# A nanobody at the strand edge of a plant HMA domain

A phenylalanine stood out on one strand of the target, an HMA domain-containing protein from rosids, whose sequence here may be just one domain of it. Its aromatic ring offered a packing surface, and the backbone on either side offered hydrogen bonds. A helix and the two ends of the chain completed the site. The binder was a nanobody of 115 residues.

Target sequence: MKQKIVIKVQMNCQKCRTKALKVVASANGVNFLGLEGDDKDKVVVIGDGMDAVKLINCLRKKVGHSDIISLGEVEAK

Starting nanobody: QVQLVESGGALVQPGGSLRLSCAASGFTLSGSVVRWYRQAPGKEREWVAGMFILIGDTSYEDSVKGRFTISRDDARNTVYLQMNSLKPEDTAVYYCNVGHYYDYWGQGTQVTVSS

Predicted complex (target, then binder):
């Protein structure tokens, strides 16, 4: 079953945004990667077998302040 | 209806080139991870190449690096696999996989590399 993770990331510049997206893209199990929010400050990740704790820690180390604001399984319709 | 259609598979001589297409309908590829897999007779399906559509980053299995290139055409909602310097060991059915809410797979396209 796929997970959906939404992470608010402090991305004060385009380089920071690109870096955040590349960090997420390097995670295991990612099937979808997008941006949401009025300021495009929420990274949306959908995938299988992702380690959300490892991902958020990597973002905090390499990019900046980051919070998981939603974490859940993708419901079947 | 969501649909993926692979095309472009053919019989080619060693050293030849082919371009495979994966056309998506019923959704846009934006944000998806697109992957090419292949399966030779009697073998397990193996990953060949992948692309994160949002950022354009690509990755390749070691045996195809420098020979295969994945690319996209956003206007046609299509991903391509350019295969150069083809070898007999590249003979397989090639599958497109698109990651999104669900995993979507095409029907496959046959590539045969033979004299």
């Amino acid at each position: 079953m796929k997970q959906k993770i939404v992470i608010k990331v402090q991305m004060n510049c385009q380089k920071c945004r690109t870096k955040a997206l590349k960090v997420v893209a390097s995670a295991n199990g990612v099937n979808f990667l997008g941006l949401e929010g009025d300021d495009k400050d929420k990274v949306v990740v959908i995938g299988d077998g992702m380690d959300a704790v490892k991902l958020i820690n990597c973002l905090r180390k390499k990019v900046g302040h980051s919070d998981i604001i939603s974490l859940g399984e993708v419901e079947a319709k | 209806q969501v649909q993926l259609v692979e095309s472009g598979g053919a019989l080619v001589q060693p050293g030849g080139s082919l371009r495979l297409s994966c056309a998506a309908s019923g959704f846009t590829l934006s944000g998806s991870v697109v992957r090419w897999y292949r399966q030779a007779p009697g073998k397990e399906r193996e990953w060949v190449a992948g692309m994160f559509i949002l950022i354009g980053d690509t990755s390749y299995e070691d045996s195809v690096k420098g020979r295969f290139t994945i690319s996209r055409d956003d206007a046609r909602n299509t991903v391509y696999l350019q295969m150069n310097s083809l070898k007999p060991e590249d003979t397989a059915v090639y599958y497109c996989n698109v990651g999104h809410y669900y995993d979507y797979w095409g029907q496959g396209t046959q590539v045969t590399v033979s004299s």

All structures and binding effects here were computed, and only experiments could confirm them. Numbering runs sequentially along each chain and follows no antibody scheme.

At the start, the nanobody's CDR1 loop lay along the strand carrying that ring, the target's Phe32. CDR2 covered the helix, and CDR3 reached toward the termini. Every edit was made in the nanobody, and each design was compared with the parent sequence, meaning the best found up to that point.

## The strand edge and the adjoining helix

The first design changed Leu54 to Ile in CDR2 and His100 to Gly in CDR3, and the predicted interface was plausibly more stable. Ile54 covered the same target residues as leucine had: Leu21, Leu33 and Gly34. Position 100 gave up its packing against the target's Phe32 and formed a backbone hydrogen bond to Lys2. Glycine's flexibility may have allowed that bond, though neither edit was tested alone. Both were carried forward.

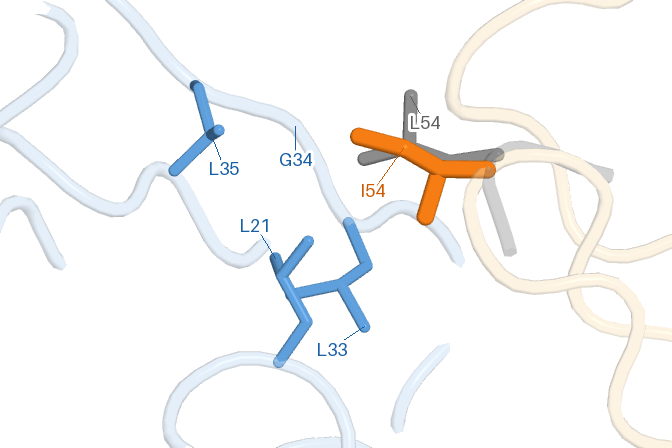
Leu54 to Ile beside the target's Leu21, Leu33 and Gly34, with the old side chain gray, the new one orange and target residues blue. These views use one predicted model apiece and draw its polar contacts as dashes; the discussion ignores those that don't recur across predictions.

Changing Gly31 to Arg in CDR1 pushed predicted binding downward. Arginine retained glycine's backbone hydrogen bond with the target's Leu33, lay against Phe32 and Gly34, and added a salt bridge with Glu36. These apparently useful contacts did not explain the loss, and the edit was set aside.

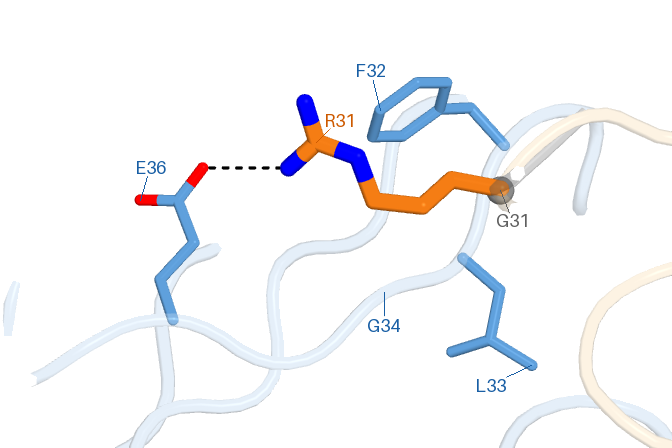
Gly31 to Arg near the target's Phe32, Leu33, Gly34 and Glu36.

When Val33 to Asp was compared with the parent sequence, the computed advantage lay heavily with the parent. Valine had rested against the target's Val30 and Asn31 while its backbone paired with that of Asn31. The variant could not be placed reliably on the target, probably because a carboxylate is costly to bury in so close a fit.

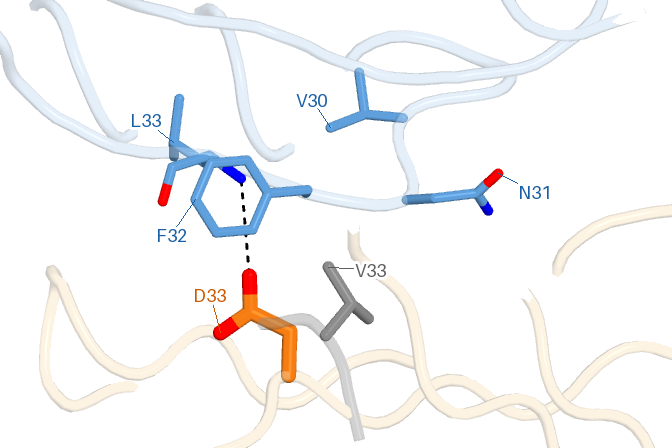
Val33 to Asp beside the target's Val30, Asn31, Phe32 and Leu33.

With Phe52 changed to Ile in CDR2, modelled binding was worse. The ring had spanned the target's Ala25, Val30 and Leu33, whereas isoleucine reached only Ala25. Either the reduced coverage or an awkward fit of the branched side chain could have been responsible, and phenylalanine stayed.

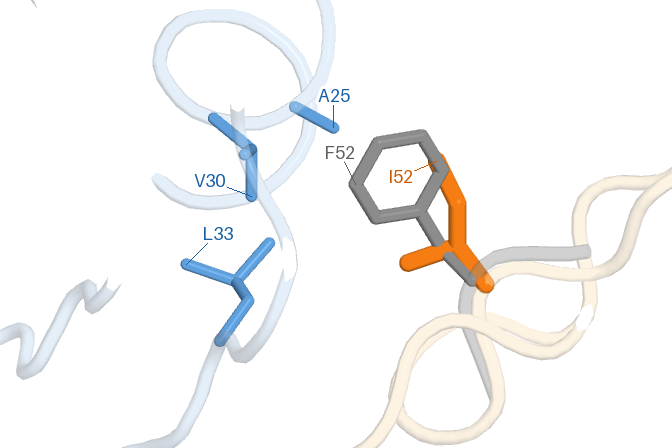
Phe52 to Ile near the target's Ala25, Val30 and Leu33.

The Ser32 to Val variant was predicted to hold the target more loosely than its parent did. Serine and valine alike only grazed the target's Asn31 and Phe32, so the contacts gave no reason for the decline. Serine was retained.

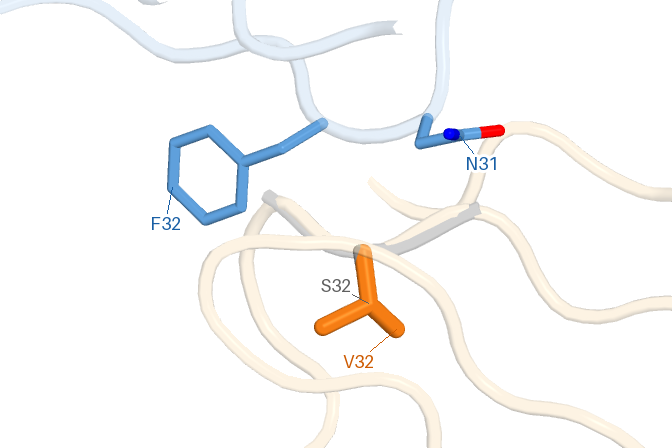
Ser32 to Val beside the target's Asn31 and Phe32.

Ile55 to Asp in CDR2, together with Gly99 to Ala in CDR3, seemed highly unfavorable to computed binding, and no dependable model of the complex emerged. Ile55 had lain against Leu21 and Lys22 of the target's helix, and Gly99 had just brushed Asn31 and Phe32. Aspartate might have suited the lysine's charge, but it offered little to the leucine, while alanine may have crowded the strand. The two effects could not be separated.

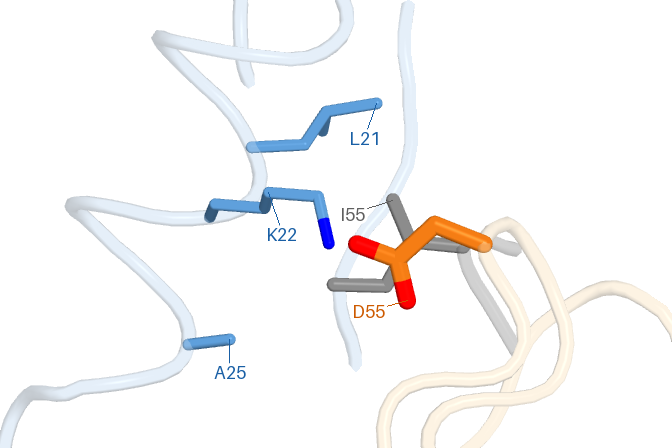
Ile55 to Asp, laid onto the parent's pose, beside the target's Leu21, Lys22 and Ala25.

After Gly31 was changed to Ser, the modelled interface was plausibly as stable as before. The backbone bond with the target's Leu33 persisted, and serine added contact with Phe32. A small side chain evidently fitted without clear benefit, so the parent sequence kept glycine.

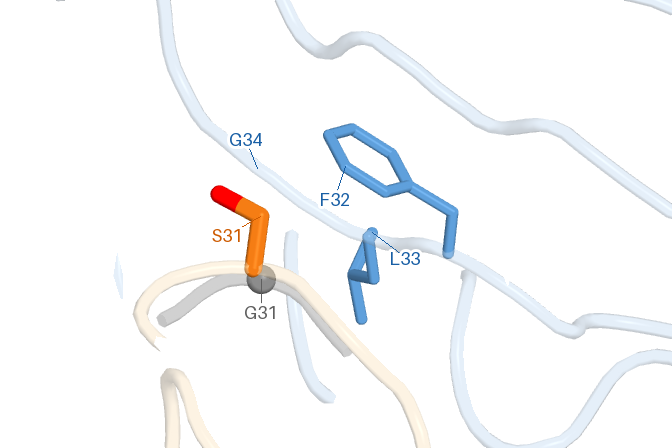
Gly31 to Ser near the target's Phe32, Leu33 and Gly34.

## CDR3 and the surface around the target's termini

Changing Ser32 to Arg and Tyr101 to Val moved predicted binding upward. Arg32, like serine, hardly engaged the target. In the parent, Tyr101 had hydrogen-bonded to the target's Lys4 and packed against Lys4 and Ile46. Valine instead met Val74 and made a backbone hydrogen bond to Lys2, while the nanobody's Phe52 lost touch with Leu33. A compact side chain may have seated CDR3 better, but the gain belonged to the pair, and both edits entered the parent sequence.

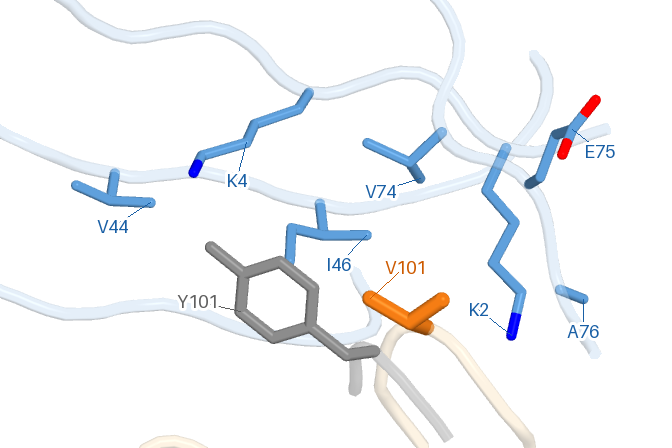
Tyr101 to Val among the target's Lys2, Lys4, Ile46 and Val74.

Against a design combining Ile54 to Gly and Tyr102 to Arg, the parent held a large predicted advantage. Glycine abandoned the target's Leu21, Leu33 and Gly34. Arg102 still touched Ala76, but lost the packing and hydrogen bond that tyrosine had made with Lys77. The nanobody's Ile55 and Asp57 also let go of the target's Lys22. New contacts from Phe52 to the target's Leu33 and from Val101 to its Ala76 apparently could not offset the loosening of CDR2 and the loss at Lys77.

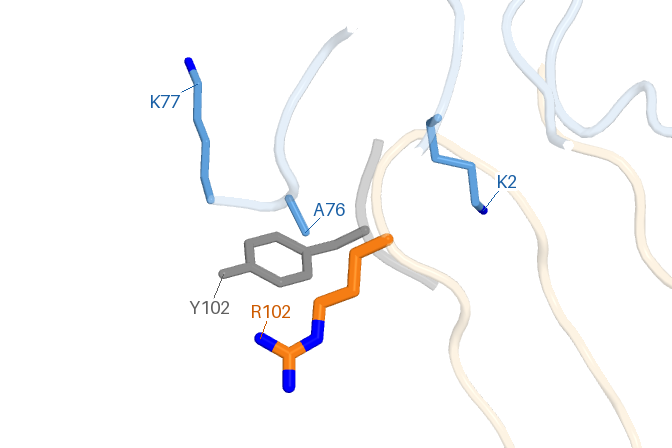
Tyr102 to Arg near the target's Lys2, Ala76 and Lys77.

Under Arg35 to Phe and Gly99 to Leu, computed binding was much worse, and the nanobody found no convincing position on the target. Arg35 had donated hydrogen bonds to the target's Asn31 and the backbone of Val30, which a phenyl ring cannot do. Leucine also added bulk where glycine had skimmed Asn31. Either change could have disrupted the strand interface.

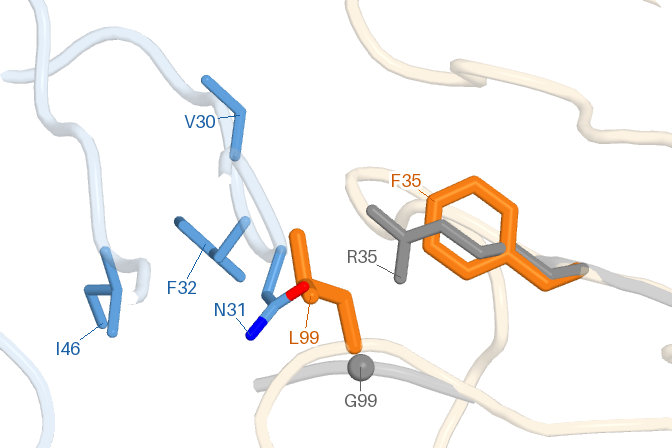
Arg35 to Phe and Gly99 to Leu, laid onto the parent's pose, near the target's Val30, Asn31, Phe32 and Ile46.

The Asp103 to Tyr variant had a far looser predicted grip than its parent. Aspartate had formed a salt bridge with the target's Lys2. Tyrosine instead leaned on Asn31 and hydrogen-bonded to Asn31 and Asp48. Those neutral contacts were evidently a poor exchange for the charge pair, and aspartate stayed.

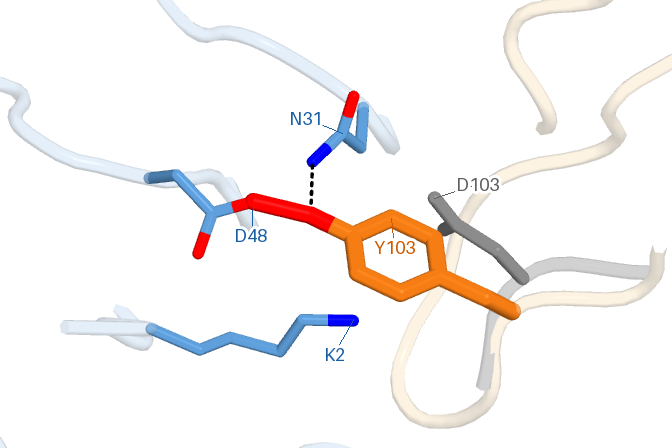
Asp103 to Tyr among the target's Lys2, Asn31 and Asp48.

## The central strand and its flanking loops

Val33 to Ile with Gly99 to Ser appeared strongly unfavorable to modelled binding. Isoleucine still packed against the target's Val30 and Asn31, but the backbone pairing with Asn31 disappeared. Ser99 pressed against Asn31 and bonded to its backbone, while the nanobody's Arg35 lost its own bond to that residue. Phe52 regained contact with the target's Leu33. Added bulk from either edit may have disturbed the hydrogen bonding along the strand, and neither was kept.

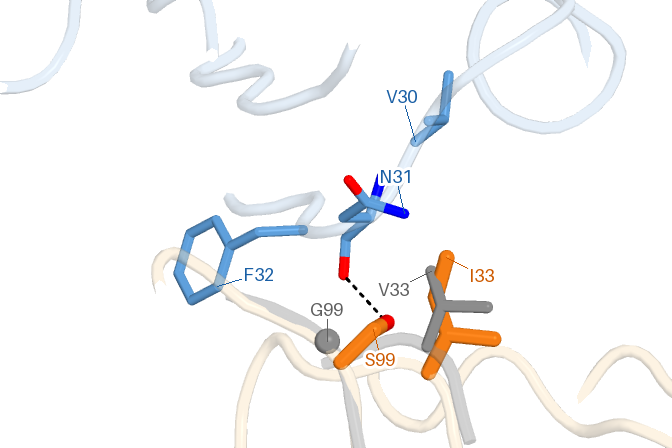
Val33 to Ile and Gly99 to Ser beside the target's Val30, Asn31 and Phe32.

Following Phe52 to Ala and Tyr102 to Gln, the computed interface was plausibly more stable. Alanine only skimmed the target's Ala25 and Leu33, where the ring had packed against Ala25 and Val30. Glutamine kept tyrosine's contact with Ala76 but none with Lys77. Elsewhere, Ile54 left the target's Gly34, and Asp57 lost its salt bridge to Lys22. These losses did not explain the improvement, although they showed that the two aromatic rings were dispensable together. Both edits were adopted.

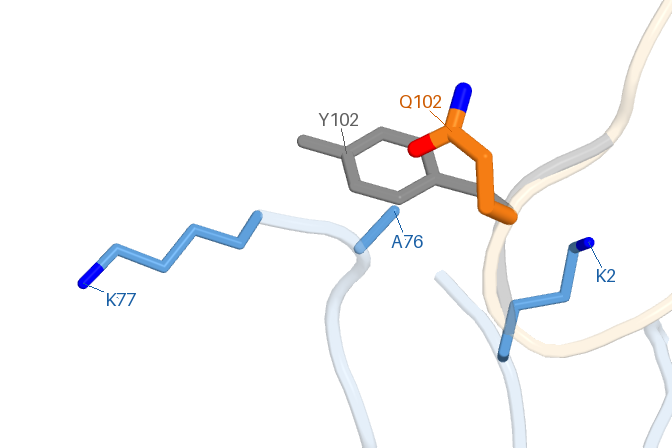
Tyr102 to Gln near the target's Lys2, Ala76 and Lys77.

Gly31 to Arg, introduced into this parent sequence, shifted predicted binding upward. As before, arginine preserved the backbone bond with the target's Leu33, packed on Phe32 and Gly34, and paired with Glu36. The charge pair plausibly helped, but the same contacts had accompanied a loss earlier. The edit's value therefore seemed to depend on the intervening changes at nanobody positions 32, 52, 101 and 102. Arg31 was carried forward.

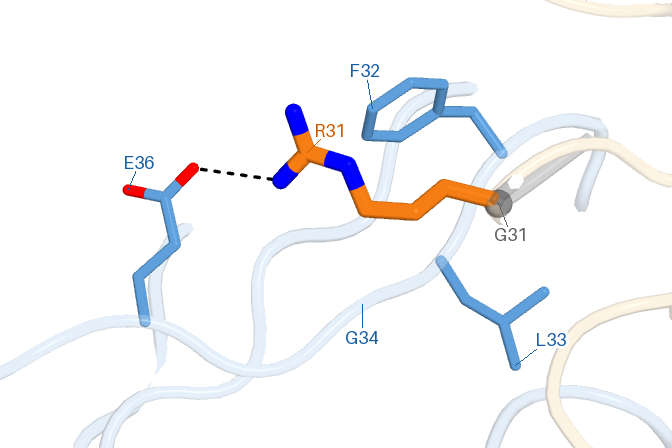
Gly31 to Arg in the updated parent, beside the target's Phe32, Leu33, Gly34 and Glu36.

The comparison of Ile54 to Thr with the parent favored the parent in predicted binding. Threonine maintained contact with the target's Leu21 and Leu33 and added a hydrogen bond to the Leu33 backbone. That bond probably did not repay the loss of hydrocarbon surface against the leucines, so isoleucine remained.

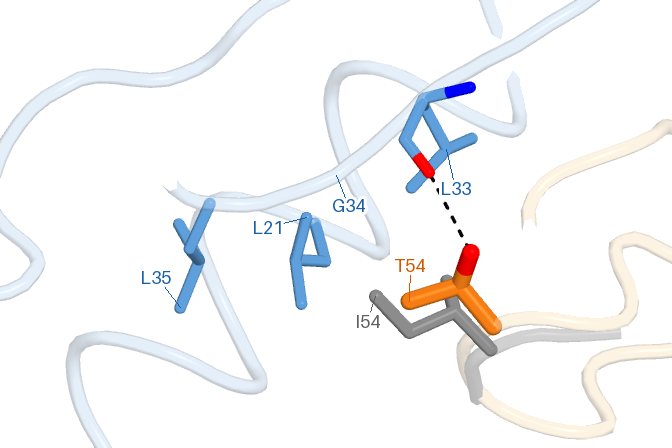
Ile54 to Thr near the target's Leu21, Leu33 and Gly34.

## Lysines and nonpolar patches around the site

With Asp103 changed to Gly, computed binding was worse. The salt bridge to the target's Lys2 vanished, and glycine made no lasting contact. The nanobody's Gly100 also lost its bond to Lys2, and Val101 lifted away from Ile46 and Val74, although Tyr104 gained contact with Lys77. Aspartate, which was retained, seemed to anchor the neighboring stretch of CDR3.

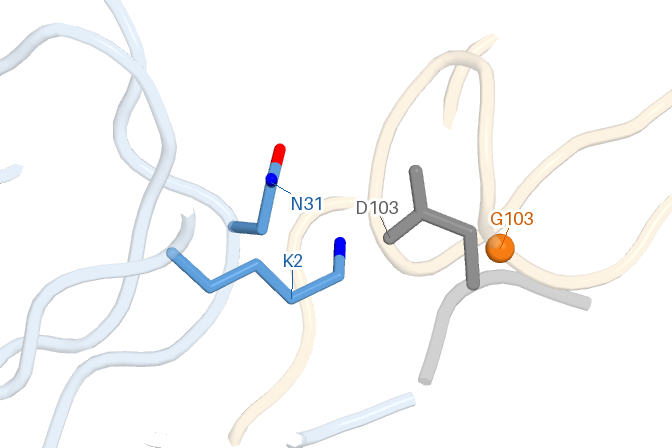
Asp103 to Gly near the target's Lys2 and Asn31.

The Ile55 to Val variant was predicted to grip the target more tightly. Valine packed against the target's Leu21 and Lys22 just as isoleucine had. The shorter nonpolar side chain may have fitted the helix more comfortably, though the unchanged contacts could not establish this. Val55 joined the parent sequence.

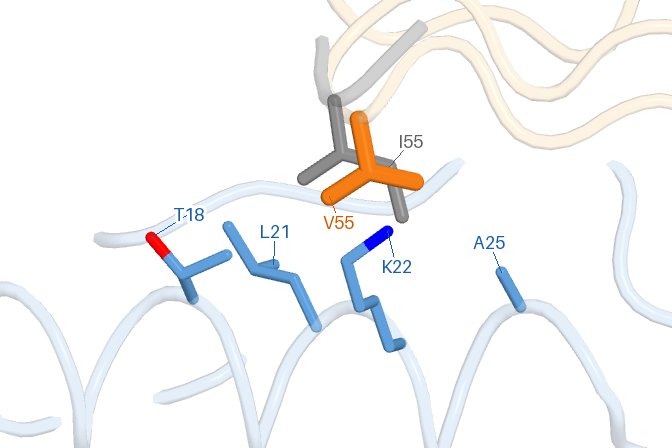
Ile55 to Val beside the target's Thr18, Leu21, Lys22 and Ala25.

Val33 to Ile combined with Gly100 to Arg seemed very unfavorable to predicted binding. Here Ile33 kept the backbone pairing with the target's Asn31 and extended its packing to Leu33. Arg100 lay against Phe32 and Ile46 but lacked glycine's backbone bond to Lys2. Losing that bond and bringing a positive charge near the lysine may have been costly, although the isoleucine could also have contributed. Both edits were discarded.

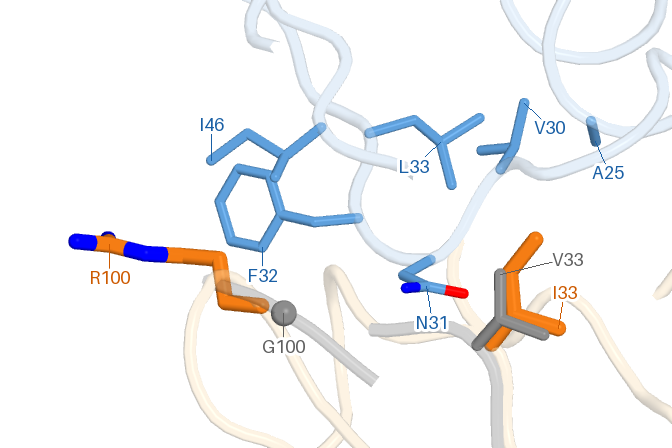
Val33 to Ile and Gly100 to Arg near the target's Val30, Asn31, Phe32, Leu33 and Ile46.

After Arg32 to Ala and Gln102 to Arg, the modelled interface was plausibly less stable. In this parent Arg32 had packed against the target's Phe32, whereas alanine merely brushed Asn31. Arg102 kept contact with Ala76 and gained a hydrogen bond to the Lys77 backbone, but the nanobody's Val101 left Ile46. Lost packing, or an extra positive charge near the lysines, may have outweighed the new bond.

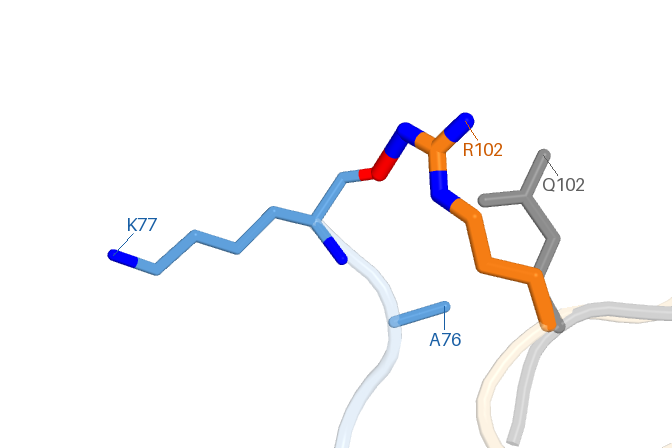
Gln102 to Arg beside the target's Ala76 and Lys77.

## The interface as a whole

The best design was the one produced by Ile55 to Val. It differed from the start in having Arg31, Arg32, Ala52, Ile54, Val55, Gly100, Val101 and Gln102. Its complex was modelled with confidence, and its predicted binding was far better than that of the starting nanobody.

Final nanobody: QVQLVESGGALVQPGGSLRLSCAASGFTLSRRVVRWYRQAPGKEREWVAGMAIIVGDTSYEDSVKGRFTISRDDARNTVYLQMNSLKPEDTAVYYCNVGGVQDYWGQGTQVTVSS

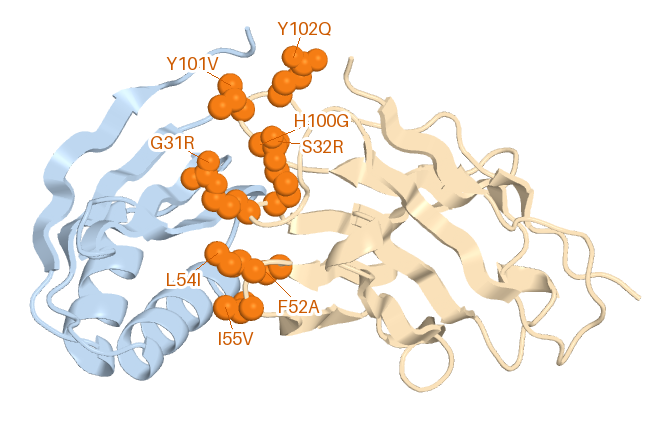
The whole final complex, with the target pale blue, the nanobody pale orange and the side chains that differ from the start shown as orange spheres.

The predictions favored a binder that paired with the target's strand, through the backbone of position 31 to Leu33 and of Val33 to Asn31, with Arg35 hydrogen-bonding to Val30 and Asn31. Arginines at binder positions 31 and 32 packed against the target's Phe32, and Arg31 reached Glu36, though it helped only in the later background. The target's Leu21, Leu33 and Lys22 suited branched nonpolar side chains, Ile54 and Val55, with the binder's Asp57 meeting the lysine's charge. At the termini, the favored arrangement had the binder's Asp103 and the backbone of Gly100 holding Lys2, Val101 covering Ile46 and Val74, and Gln102 resting on Ala76.

As single edits, the predictions disfavored aspartate at binder position 33, valine at 32, isoleucine at 52, threonine at 54 and loss of the acid at 103. Designs with a side chain at 99, isoleucine at 33 or arginine at 102 also fared badly, but always carried a second edit. Overall, the models favored intact strand pairing, an acid for the target's Lys2 and compact nonpolar packing over simply adding contacts.